The target here is a stress-response A/B barrel domain-containing protein from Rhodospirillales, and the binder is a nanobody, a small single-domain antibody that grips mainly with three loops, CDR1, CDR2 and CDR3. Everything said here about binding comes from computed structures, not from measurements.

Target sequence: MAKINHVVLFGWTAEATEHQKQACAEALAGLKAIIPGLLAYSGGDQNSPEAPGQGIDFGFVMTFTDAAARDAYLPHPDHQRVIREFIAPILRQVQVFDYALTD

Starting nanobody: EVQLVESGGGLVQPGGSLRLSCTASGMTGGFYDMGWYRQAPGNQRELAATIYNDGVTDYADSVKGRFTISRDKNTVYLQMNSLKPEDTAVYYCHLRVIYLGRPVKEYWGQGTQVTVSS

In silico complex, binder last:
């Protein structure tokens, strides 16, 4: 069973405040303690010199034990709560890229 | 092309009930919230009720306990009970869609008049 990296990139709205962005980052990081099979989380603000004009402000990687764990995370009530309360209010756009880890 | 079609407005006496419906067509998936906003003449459009993609609902304080929002697939309903004159407004269906790789989009219906008058 291959581990899965779930990579998500967000662009925030112009109206998003620093407090809202920080709360969102903390809520996402907090999911590691809650979500079964979520092995690792790493997230942060965009800081690439190659990024200007792309409209991507924040990104994270979650590592899951396998595809089944990733699939169960998607509808998980705590994931949905984080979307509703922290992500959606400041979200302008989102991209998702998932891949399996090769050992 | 996404289109929203509302129905169910009308004239009703205080204490009466109405049920609004709104059907979204032309959607190609996505994570979406649906809801109802209302606007009385001379006022700003304000939220009345929302149903989120996960089924959680939220209501303006002024309608809590009287209005109930629900959804069946692409159709959202607003059951309005114990109507008051201050509920008189044009009610707009609202759709907010999160597509992957594209900007978030919002869509509005044309509006349906609700009049509460003795």
């Amino acid at each position: 069973m291959a581990k899965i990296n779930h990579v998500v990139l967000f662009g925030w709205t112009a109206e998003a405040t620093e407090h809202q962005k920080q709360a969102c980052a903390e809520a996402l990081a907090g999911l590691k303690a809650i979500i079964p099979g979520l092995l690792a989380y790493s997230g942060g603000d965009q800081n690439s010199p190659e990024a200007p004009g792309q409209g991507i402000d924040f990104g994270f990687v979650m590592t899951f034990t396998d595809a089944a764990a990733r699939d169960a995370y998607l509808p998980h009530p705590d994931h949905q709560r984080v979307i509703r309360e922290f992500i959606a209010p400041i979200l302008r756009q989102v991209q998702v890229f998932d891949y399996a880890l090769t050992d | 092309e996404v289109q929203l079609v509302e129905s169910g407005g009308g004239l009703v006496q205080p204490g009466g009930s109405l049920r609004l419906s709104c059907t979204a067509s032309g959607m190609t998936g996505g994570f979406y919230d649906m809801g109802w906003y209302r606007q009385a003449p001379g006022n700003q459009r304000e939220l009345a009720a929302t149903i989120y993609n996960d089924g959680v609902t939220d209501y303006a304080d002024s309608v809590k306990g009287r209005f109930t929002i629900s959804r069946d697939k692409n159709t959202v309903y607003l059951q309005m009970n114990s109507l008051k004159p201050e509920d008189t407004a044009v009610y707009y269906c609202h759709l907010r869609v999160i597509y992957l790789g594209r900007p978030v989009k919002e869509y509005w219906g044309q509006g349906t008049q609700v009049t509460v008058s003795s």

Residues are counted straight along each chain, not by an antibody numbering scheme. In its modelled pose, the starting design sits on one helix of the target (Q80 to I87), the loop after it (A88 to L91) and the strand that follows (R92 to V96). From CDR2, the binder's Y52, D54 and V56 lie against the target's R84, and D54 also forms a salt bridge with it. From CDR3, the side chain of R96 hydrogen-bonds to the backbone of the target's A88 and L91, while I98 and V104 rest on L91. The backbones of G101 and V104 pair with those of V94 and R92. CDR1 makes no steady contact.

Each mutant below is compared with the reference, meaning the best design so far. At first that is the starting design.

## Trial 1: G101F and P103I

Q: Imagine a version of this binder that differs from the reference only by G101F and P103I. How would its affinity for the target compare?

A: It is predicted to be lower, so the reference stays. Both residues are in CDR3. G101 pairs backbone to backbone with the target's V94, and P103 lightly touches R92 and Q93. With both replaced, the model no longer settles on a trustworthy pose. A bulky phenylalanine may not fit where glycine, with no side chain, lies so close to the strand.

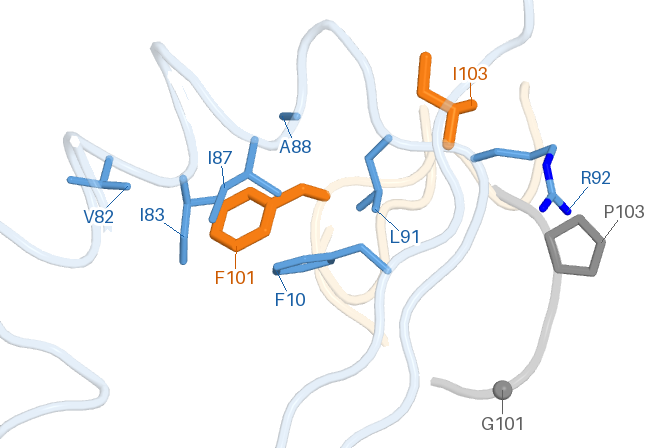
The G101F and P103I replacements near the target's I87, L91 and R92, with the old side chains in gray, the new ones in orange and the target's residues in blue. These views use one predicted model apiece and draw its polar contacts as dashes; the text follows the consensus of the predictions, so the two can differ.

## Trial 2: R96V and R102T

Q: Are R96V and R102T likely to be harmful to binding?

A: Yes, the pair is predicted to be harmful, and neither replacement is kept. In CDR3, the R96 side chain hydrogen-bonds to the backbone of the target's A88 and L91, while R102 only grazes R92 and Q93. The mutant has no reliable modelled pose. Valine cannot make R96's side-chain hydrogen bonds, which may be the larger loss, though the two changes were not separated.

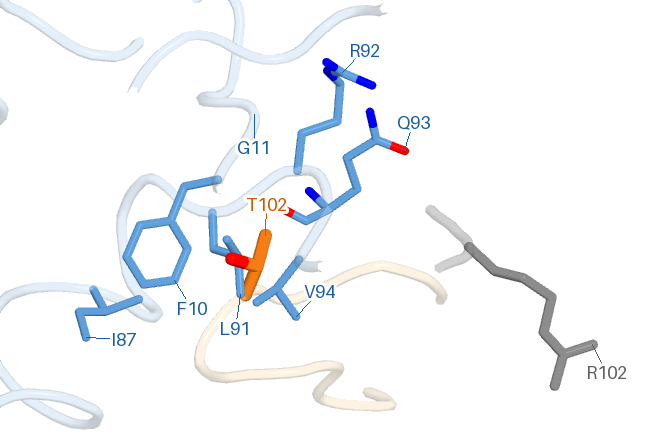
The R102T replacement beside the target's R92, Q93 and V94.

## Trial 3: I98L and L100G

Q: I hope you don't mind my asking, but do I98L and L100G reduce how well the binder holds onto the target?

A: Yes, the predicted hold is reduced, and the reference is unchanged. I98 rests on the target's L91, and L100 lies lightly near V94 and V96, all through CDR3. The mutant's placement is too uncertain to read new contacts from. Glycine removes a greasy side chain next to two valines, a plausible cost, but the leucine at 98 may matter too.

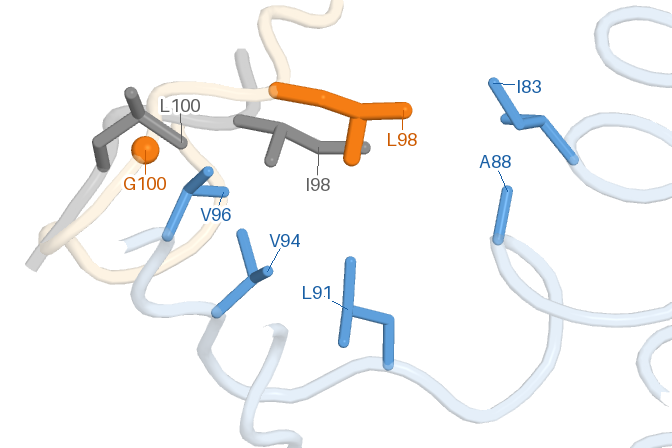
The I98L and L100G replacements near the target's A88, L91, V94 and V96.

## Trial 4: R96H and L100F

Q: Is the mutant with R96H and L100F a stronger binder than the reference?

A: No, it is predicted to be weaker, so R96 and L100 both stay. Here R96 gives up its hydrogen bonds to the backbone of the target's A88 and L91 for a shorter histidine, while L100 grows into a phenylalanine beside V94 and V96. No dependable pose emerges. The histidine may simply be too short to do the arginine's job.

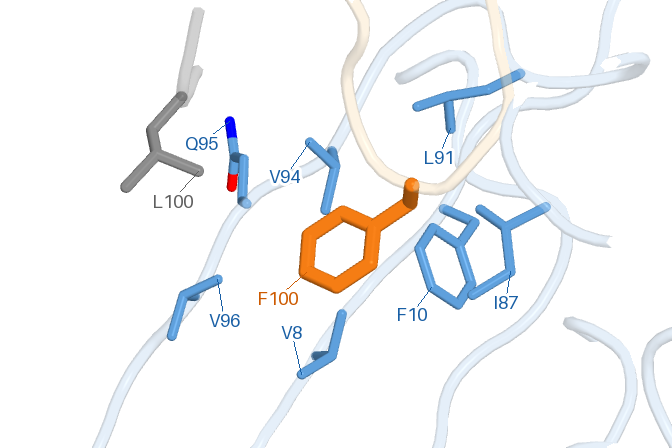
The L100F replacement near the target's F10, V94, Q95 and V96.

## Trial 5: R96Q and V104I

Q: Imagine a version of this binder that differs from the reference only by R96Q and V104I. How would its affinity for the target compare?

A: Comparable affinity is predicted, and the reference is kept. The binder settles in a different pose. Q96 has no steady contact, so R96's hydrogen bonds are gone. I104 still rests on the target's L91 but loses V104's backbone pairing with R92. These contacts alone would suggest a loss, and they don't explain the even result.

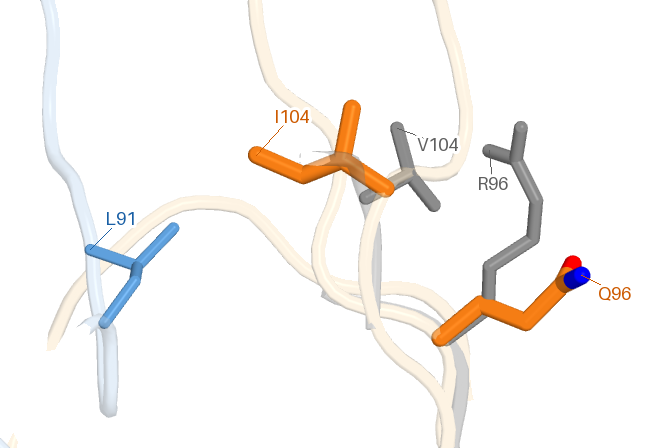
The R96Q and V104I replacements, with the target's L91.

## Trial 6: Y52E, R96M and G101V

Q: Are Y52E, R96M and G101V likely to be harmful to binding?

A: Yes, the trio is predicted to be harmful, and none of it is carried forward. Y52, in CDR2, lies on the target's R84. In CDR3, R96 hydrogen-bonds to the backbone of A88 and L91, and G101 pairs with V94. The model cannot place the mutant with confidence. Methionine's inability to replace arginine's hydrogen bonds is one likely contributor among three changes.

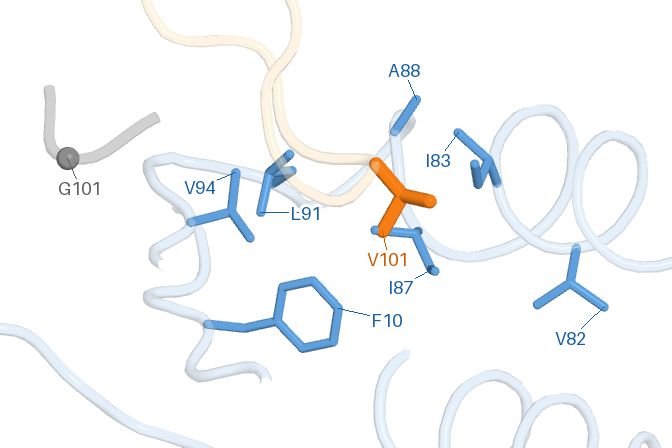
The G101V replacement near the target's I87, L91 and V94.

## Trial 7: G30W and N53S

Q: I hope you don't mind my asking, but do G30W and N53S reduce how well the binder holds onto the target?

A: No, the predicted hold becomes much firmer, and both replacements join the reference. G30, in CDR1, touched nothing steadily; W30 now lies on the target's I83 and V94. N53, in CDR2, had only brushed Q80, and S53 lets go of it. Nearby, F31 gains R84, I98 gains A88 and L100 gains V94. A large, greasy tryptophan probably suits I83 and V94, though the serine was not tested alone.

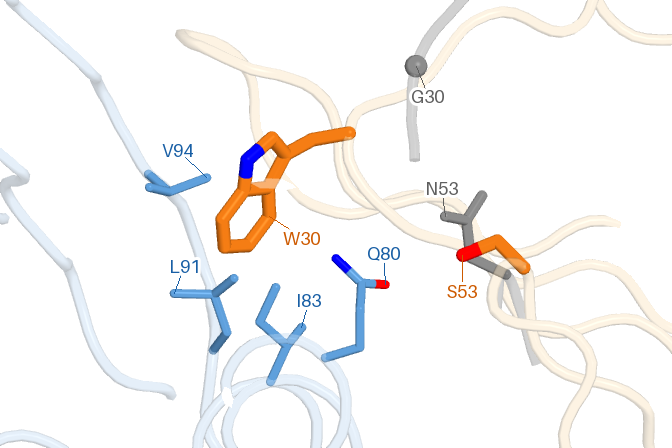
The G30W and N53S replacements near the target's Q80, I83 and V94.

## Trial 8: V56W and L100M

Q: Is the mutant with V56W and L100M a stronger binder than the reference?

A: No, it is predicted to be far weaker, and the reference stands. V56, in CDR2, rests on the target's R84, and L100, in CDR3, on V94 and V96. The mutant yields no pose worth trusting. Tryptophan is much larger than valine and may crowd the site, but the methionine could share the blame.

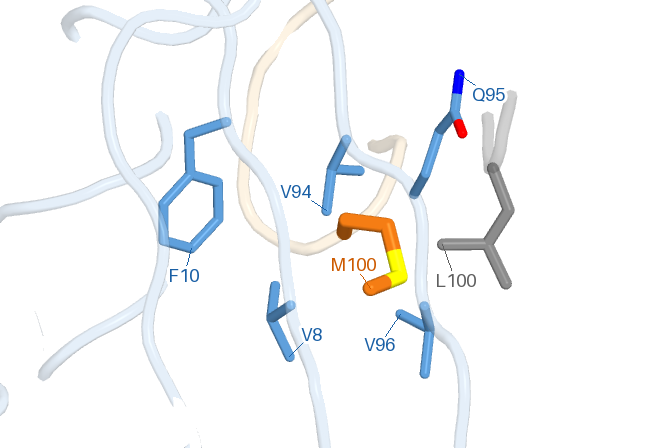
The L100M replacement near the target's V94, Q95 and V96.

## Trial 9: G29A, Y52F and R102E

Q: Imagine a version of this binder that differs from the reference only by G29A, Y52F and R102E. How would its affinity for the target compare?

A: Higher affinity is predicted, and all three replacements are carried forward. The contacts hardly move: residue 29, in CDR1, touches nothing steadily before or after, F52 stays on the target's R84, and E102 still just grazes R92 and Q93. One possible reason is charge, since a negative glutamate near R92 should be more welcome than a positive arginine. The trial does not isolate it.

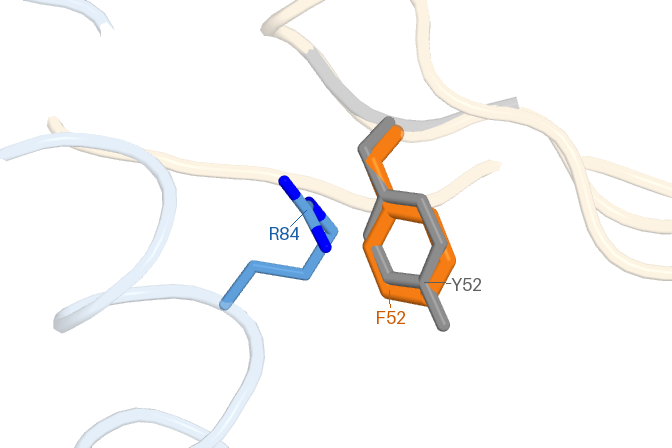
The Y52F replacement beside the target's R84.

## Trial 10: D54K and V56Q

Q: Are D54K and V56Q likely to be harmful to binding?

A: Yes, very harmful by prediction, so D54 and V56 remain. Both sit in CDR2. D54 touches the target's Q80 and R84 and forms a salt bridge with R84, on which V56 also rests. No settled pose survives. Lysine puts a positive charge where a negative one had paired with arginine, so repulsion is a likely cause.

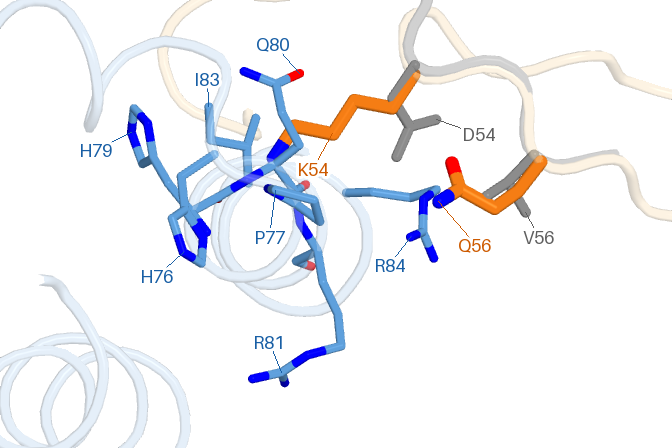
The D54K and V56Q replacements near the target's Q80, R81 and R84.

## Trial 11: D54N, R96I and Y99N

Q: I hope you don't mind my asking, but do D54N, R96I and Y99N reduce how well the binder holds onto the target?

A: Yes, the predicted hold is greatly reduced, and the reference does not change. D54 forms the salt bridge with the target's R84, R96 hydrogen-bonds to the backbone of A88 and L91, and Y99, in CDR3, skims V94. The mutant's pose is unreliable. Asparagine carries no charge to pair with R84, which probably hurts, as may the other two changes.

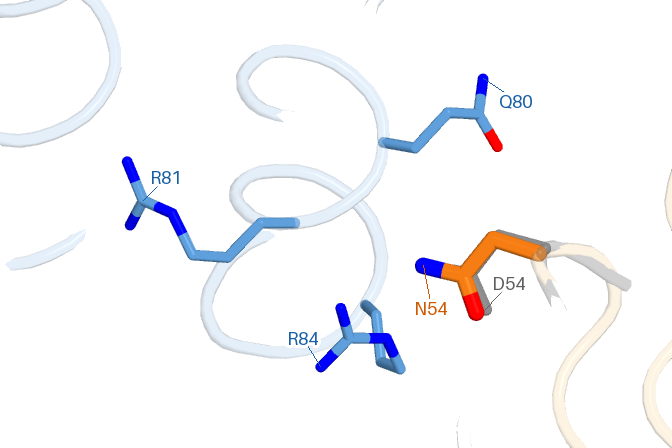
The D54N replacement near the target's Q80, R81 and R84.

## Trial 12: D33E and M34I

Q: Is the mutant with D33E and M34I a stronger binder than the reference?

A: Yes, it is predicted to be stronger, and both replacements enter the reference. Yet neither position, both in CDR1, has steady contact with the target before or after. The contacts therefore don't explain the gain. An indirect effect on the loop's shape is possible, but nothing here shows it.

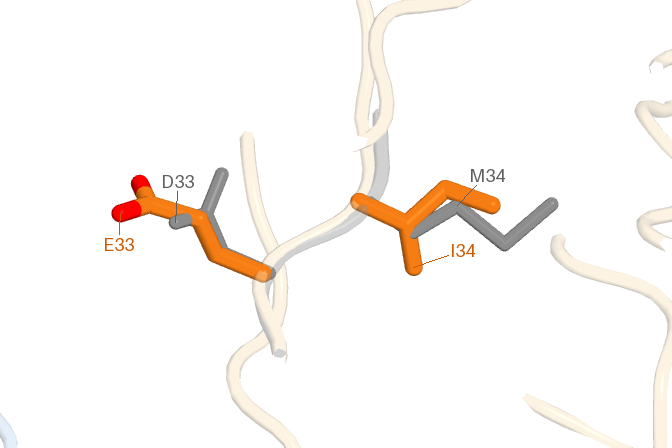
The D33E and M34I replacements, with no target residue close enough to be drawn.

## Trial 13: I98R and V104I

Q: Imagine a version of this binder that differs from the reference only by I98R and V104I. How would its affinity for the target compare?

A: Much lower affinity is predicted, and I98 and V104 are retained. In CDR3, I98 rests on the target's A88 and L91, while V104 covers L91 and R92 and pairs with R92's backbone. The mutant has no convincing pose. A charged arginine is a poor match for greasy A88 and L91, which is the likelier problem.

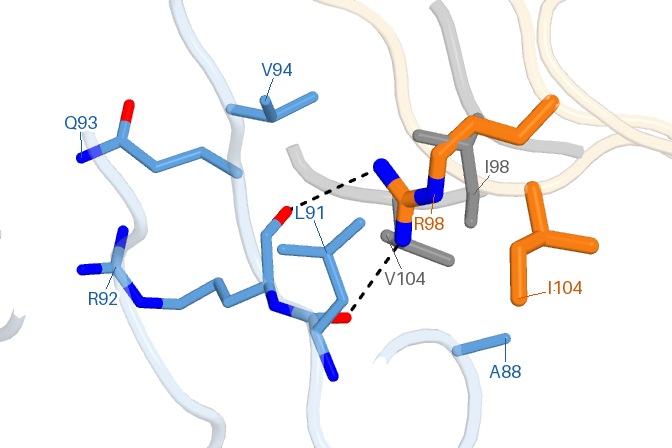
The I98R and V104I replacements near the target's A88, L91 and R92.

## Trial 14: F31Y and I98V

Q: Are F31Y and I98V likely to be harmful to binding?

A: No, they are predicted to be roughly neutral, and the reference is kept. Y31, in CDR1, holds the same target residues as F31: I83, R84 and A88. V98 stays on L91 but lets go of A88, and R96 loses its hydrogen bond to L91's backbone. Both new side chains resemble the old in size and character, which may be why little changes overall.

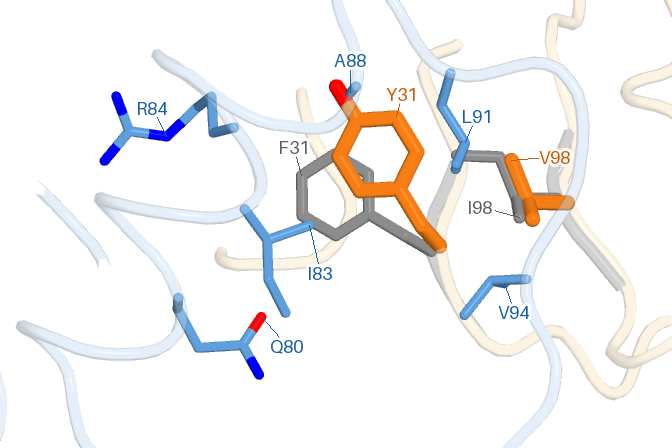
The F31Y and I98V replacements near the target's I83, R84, A88 and L91.

## Trial 15: V56E and L100V

Q: I hope you don't mind my asking, but do V56E and L100V reduce how well the binder holds onto the target?

A: No, the predicted hold is essentially unaffected, and the reference stays as it is. E56 still lies on the target's R84, and its negative charge should suit that arginine. V100 keeps V96 but swaps V94 for Q95. Any small gain or loss from one replacement could be masked by the other.

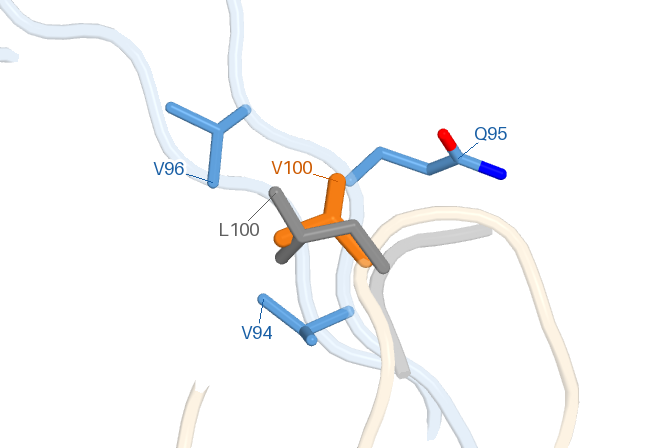
The L100V replacement near the target's V94, Q95 and V96.

## Trial 16: F52I and I98L

Q: Is the mutant with F52I and I98L a stronger binder than the reference?

A: No, it is predicted to be far weaker, so F52 and I98 stay. F52, in CDR2, lies on the target's R84, and I98, in CDR3, on A88 and L91. The model finds no firm placement for the mutant. Isoleucine lacks the aromatic ring that can lie favorably against arginine, a possible reason, though I98L is not cleared.

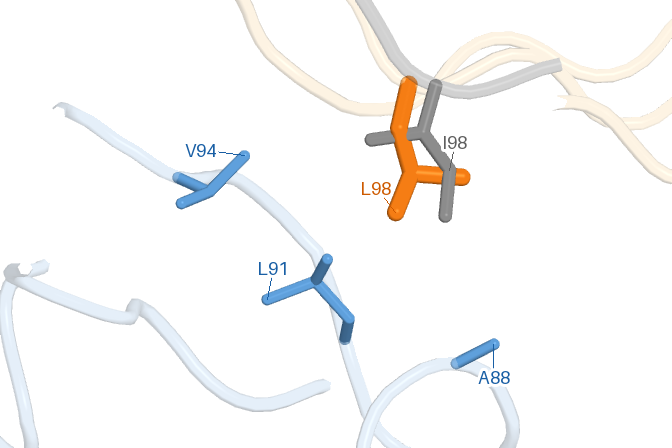
The I98L replacement near the target's A88, L91 and V94.

## Trial 17: W30I and V104D

Q: Imagine a version of this binder that differs from the reference only by W30I and V104D. How would its affinity for the target compare?

A: Much lower affinity is predicted, and neither replacement is kept. The pose shifts. W30 had covered the target's I83 and V94, but I30 merely brushes L74, and D104 loses V104's contacts with L91 and R92. F31 leaves R84 and A88 for L74 and Q80, while F52 picks up I83. A charged aspartate is unlikely to suit greasy L91, and the smaller isoleucine may add to the loss.

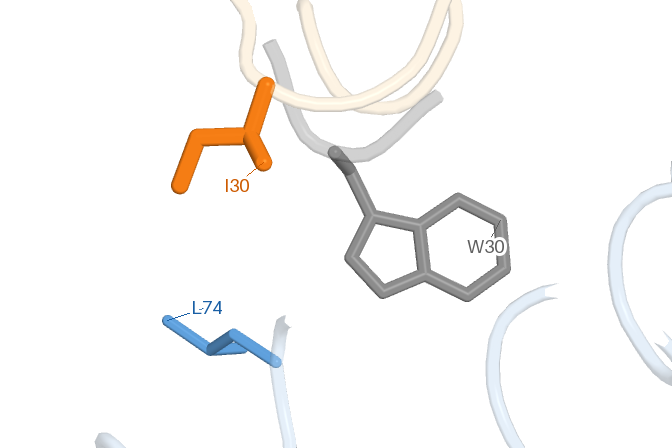
The W30I replacement, with the target's L74.

## The final design and what the target wants

The best design overall is the reference that emerged from D33E and M34I. It also carries G29A, G30W, Y52F, N53S and R102E, and it is predicted to bind far better than the starting nanobody, with a confident modelled interface.

Final nanobody: EVQLVESGGGLVQPGGSLRLSCTASGMTAWFYEIGWYRQAPGNQRELAATIFSDGVTDYADSVKGRFTISRDKNTVYLQMNSLKPEDTAVYYCHLRVIYLGEPVKEYWGQGTQVTVSS

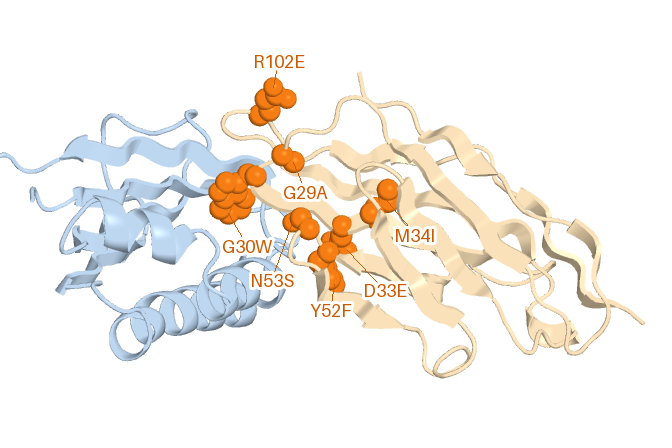
The whole final complex, with the target in pale blue, the binder in pale orange and the side chains that differ from the start as orange spheres.

The predictions favor a binder that answers three features of this target.

The first is R84 on the helix. It favors a negative charge at binder position 54, where lysine and asparagine both appear in much weaker mutants, and an aromatic ring at 52. Position 56 seems to accept valine or glutamate; tryptophan and glutamine did badly, but always with a partner change.

The second is the greasy ground formed by I83, A88, L91, V94 and V96. It favors tryptophan at 30, phenylalanine or tyrosine at 31, isoleucine or valine at 98, and leucine or valine at 100. Charge at 98 or 104 is best avoided.

The third is the exposed backbone from A88 to V94. It favors arginine at 96, although glutamine once broke even in a different pose, and glycine at 101, where both larger residues tried came with losses. Valine at 104 is the safest choice there.

Because most replacements arrived together, these are leanings rather than rules, and the gain from D33E and M34I remains unexplained.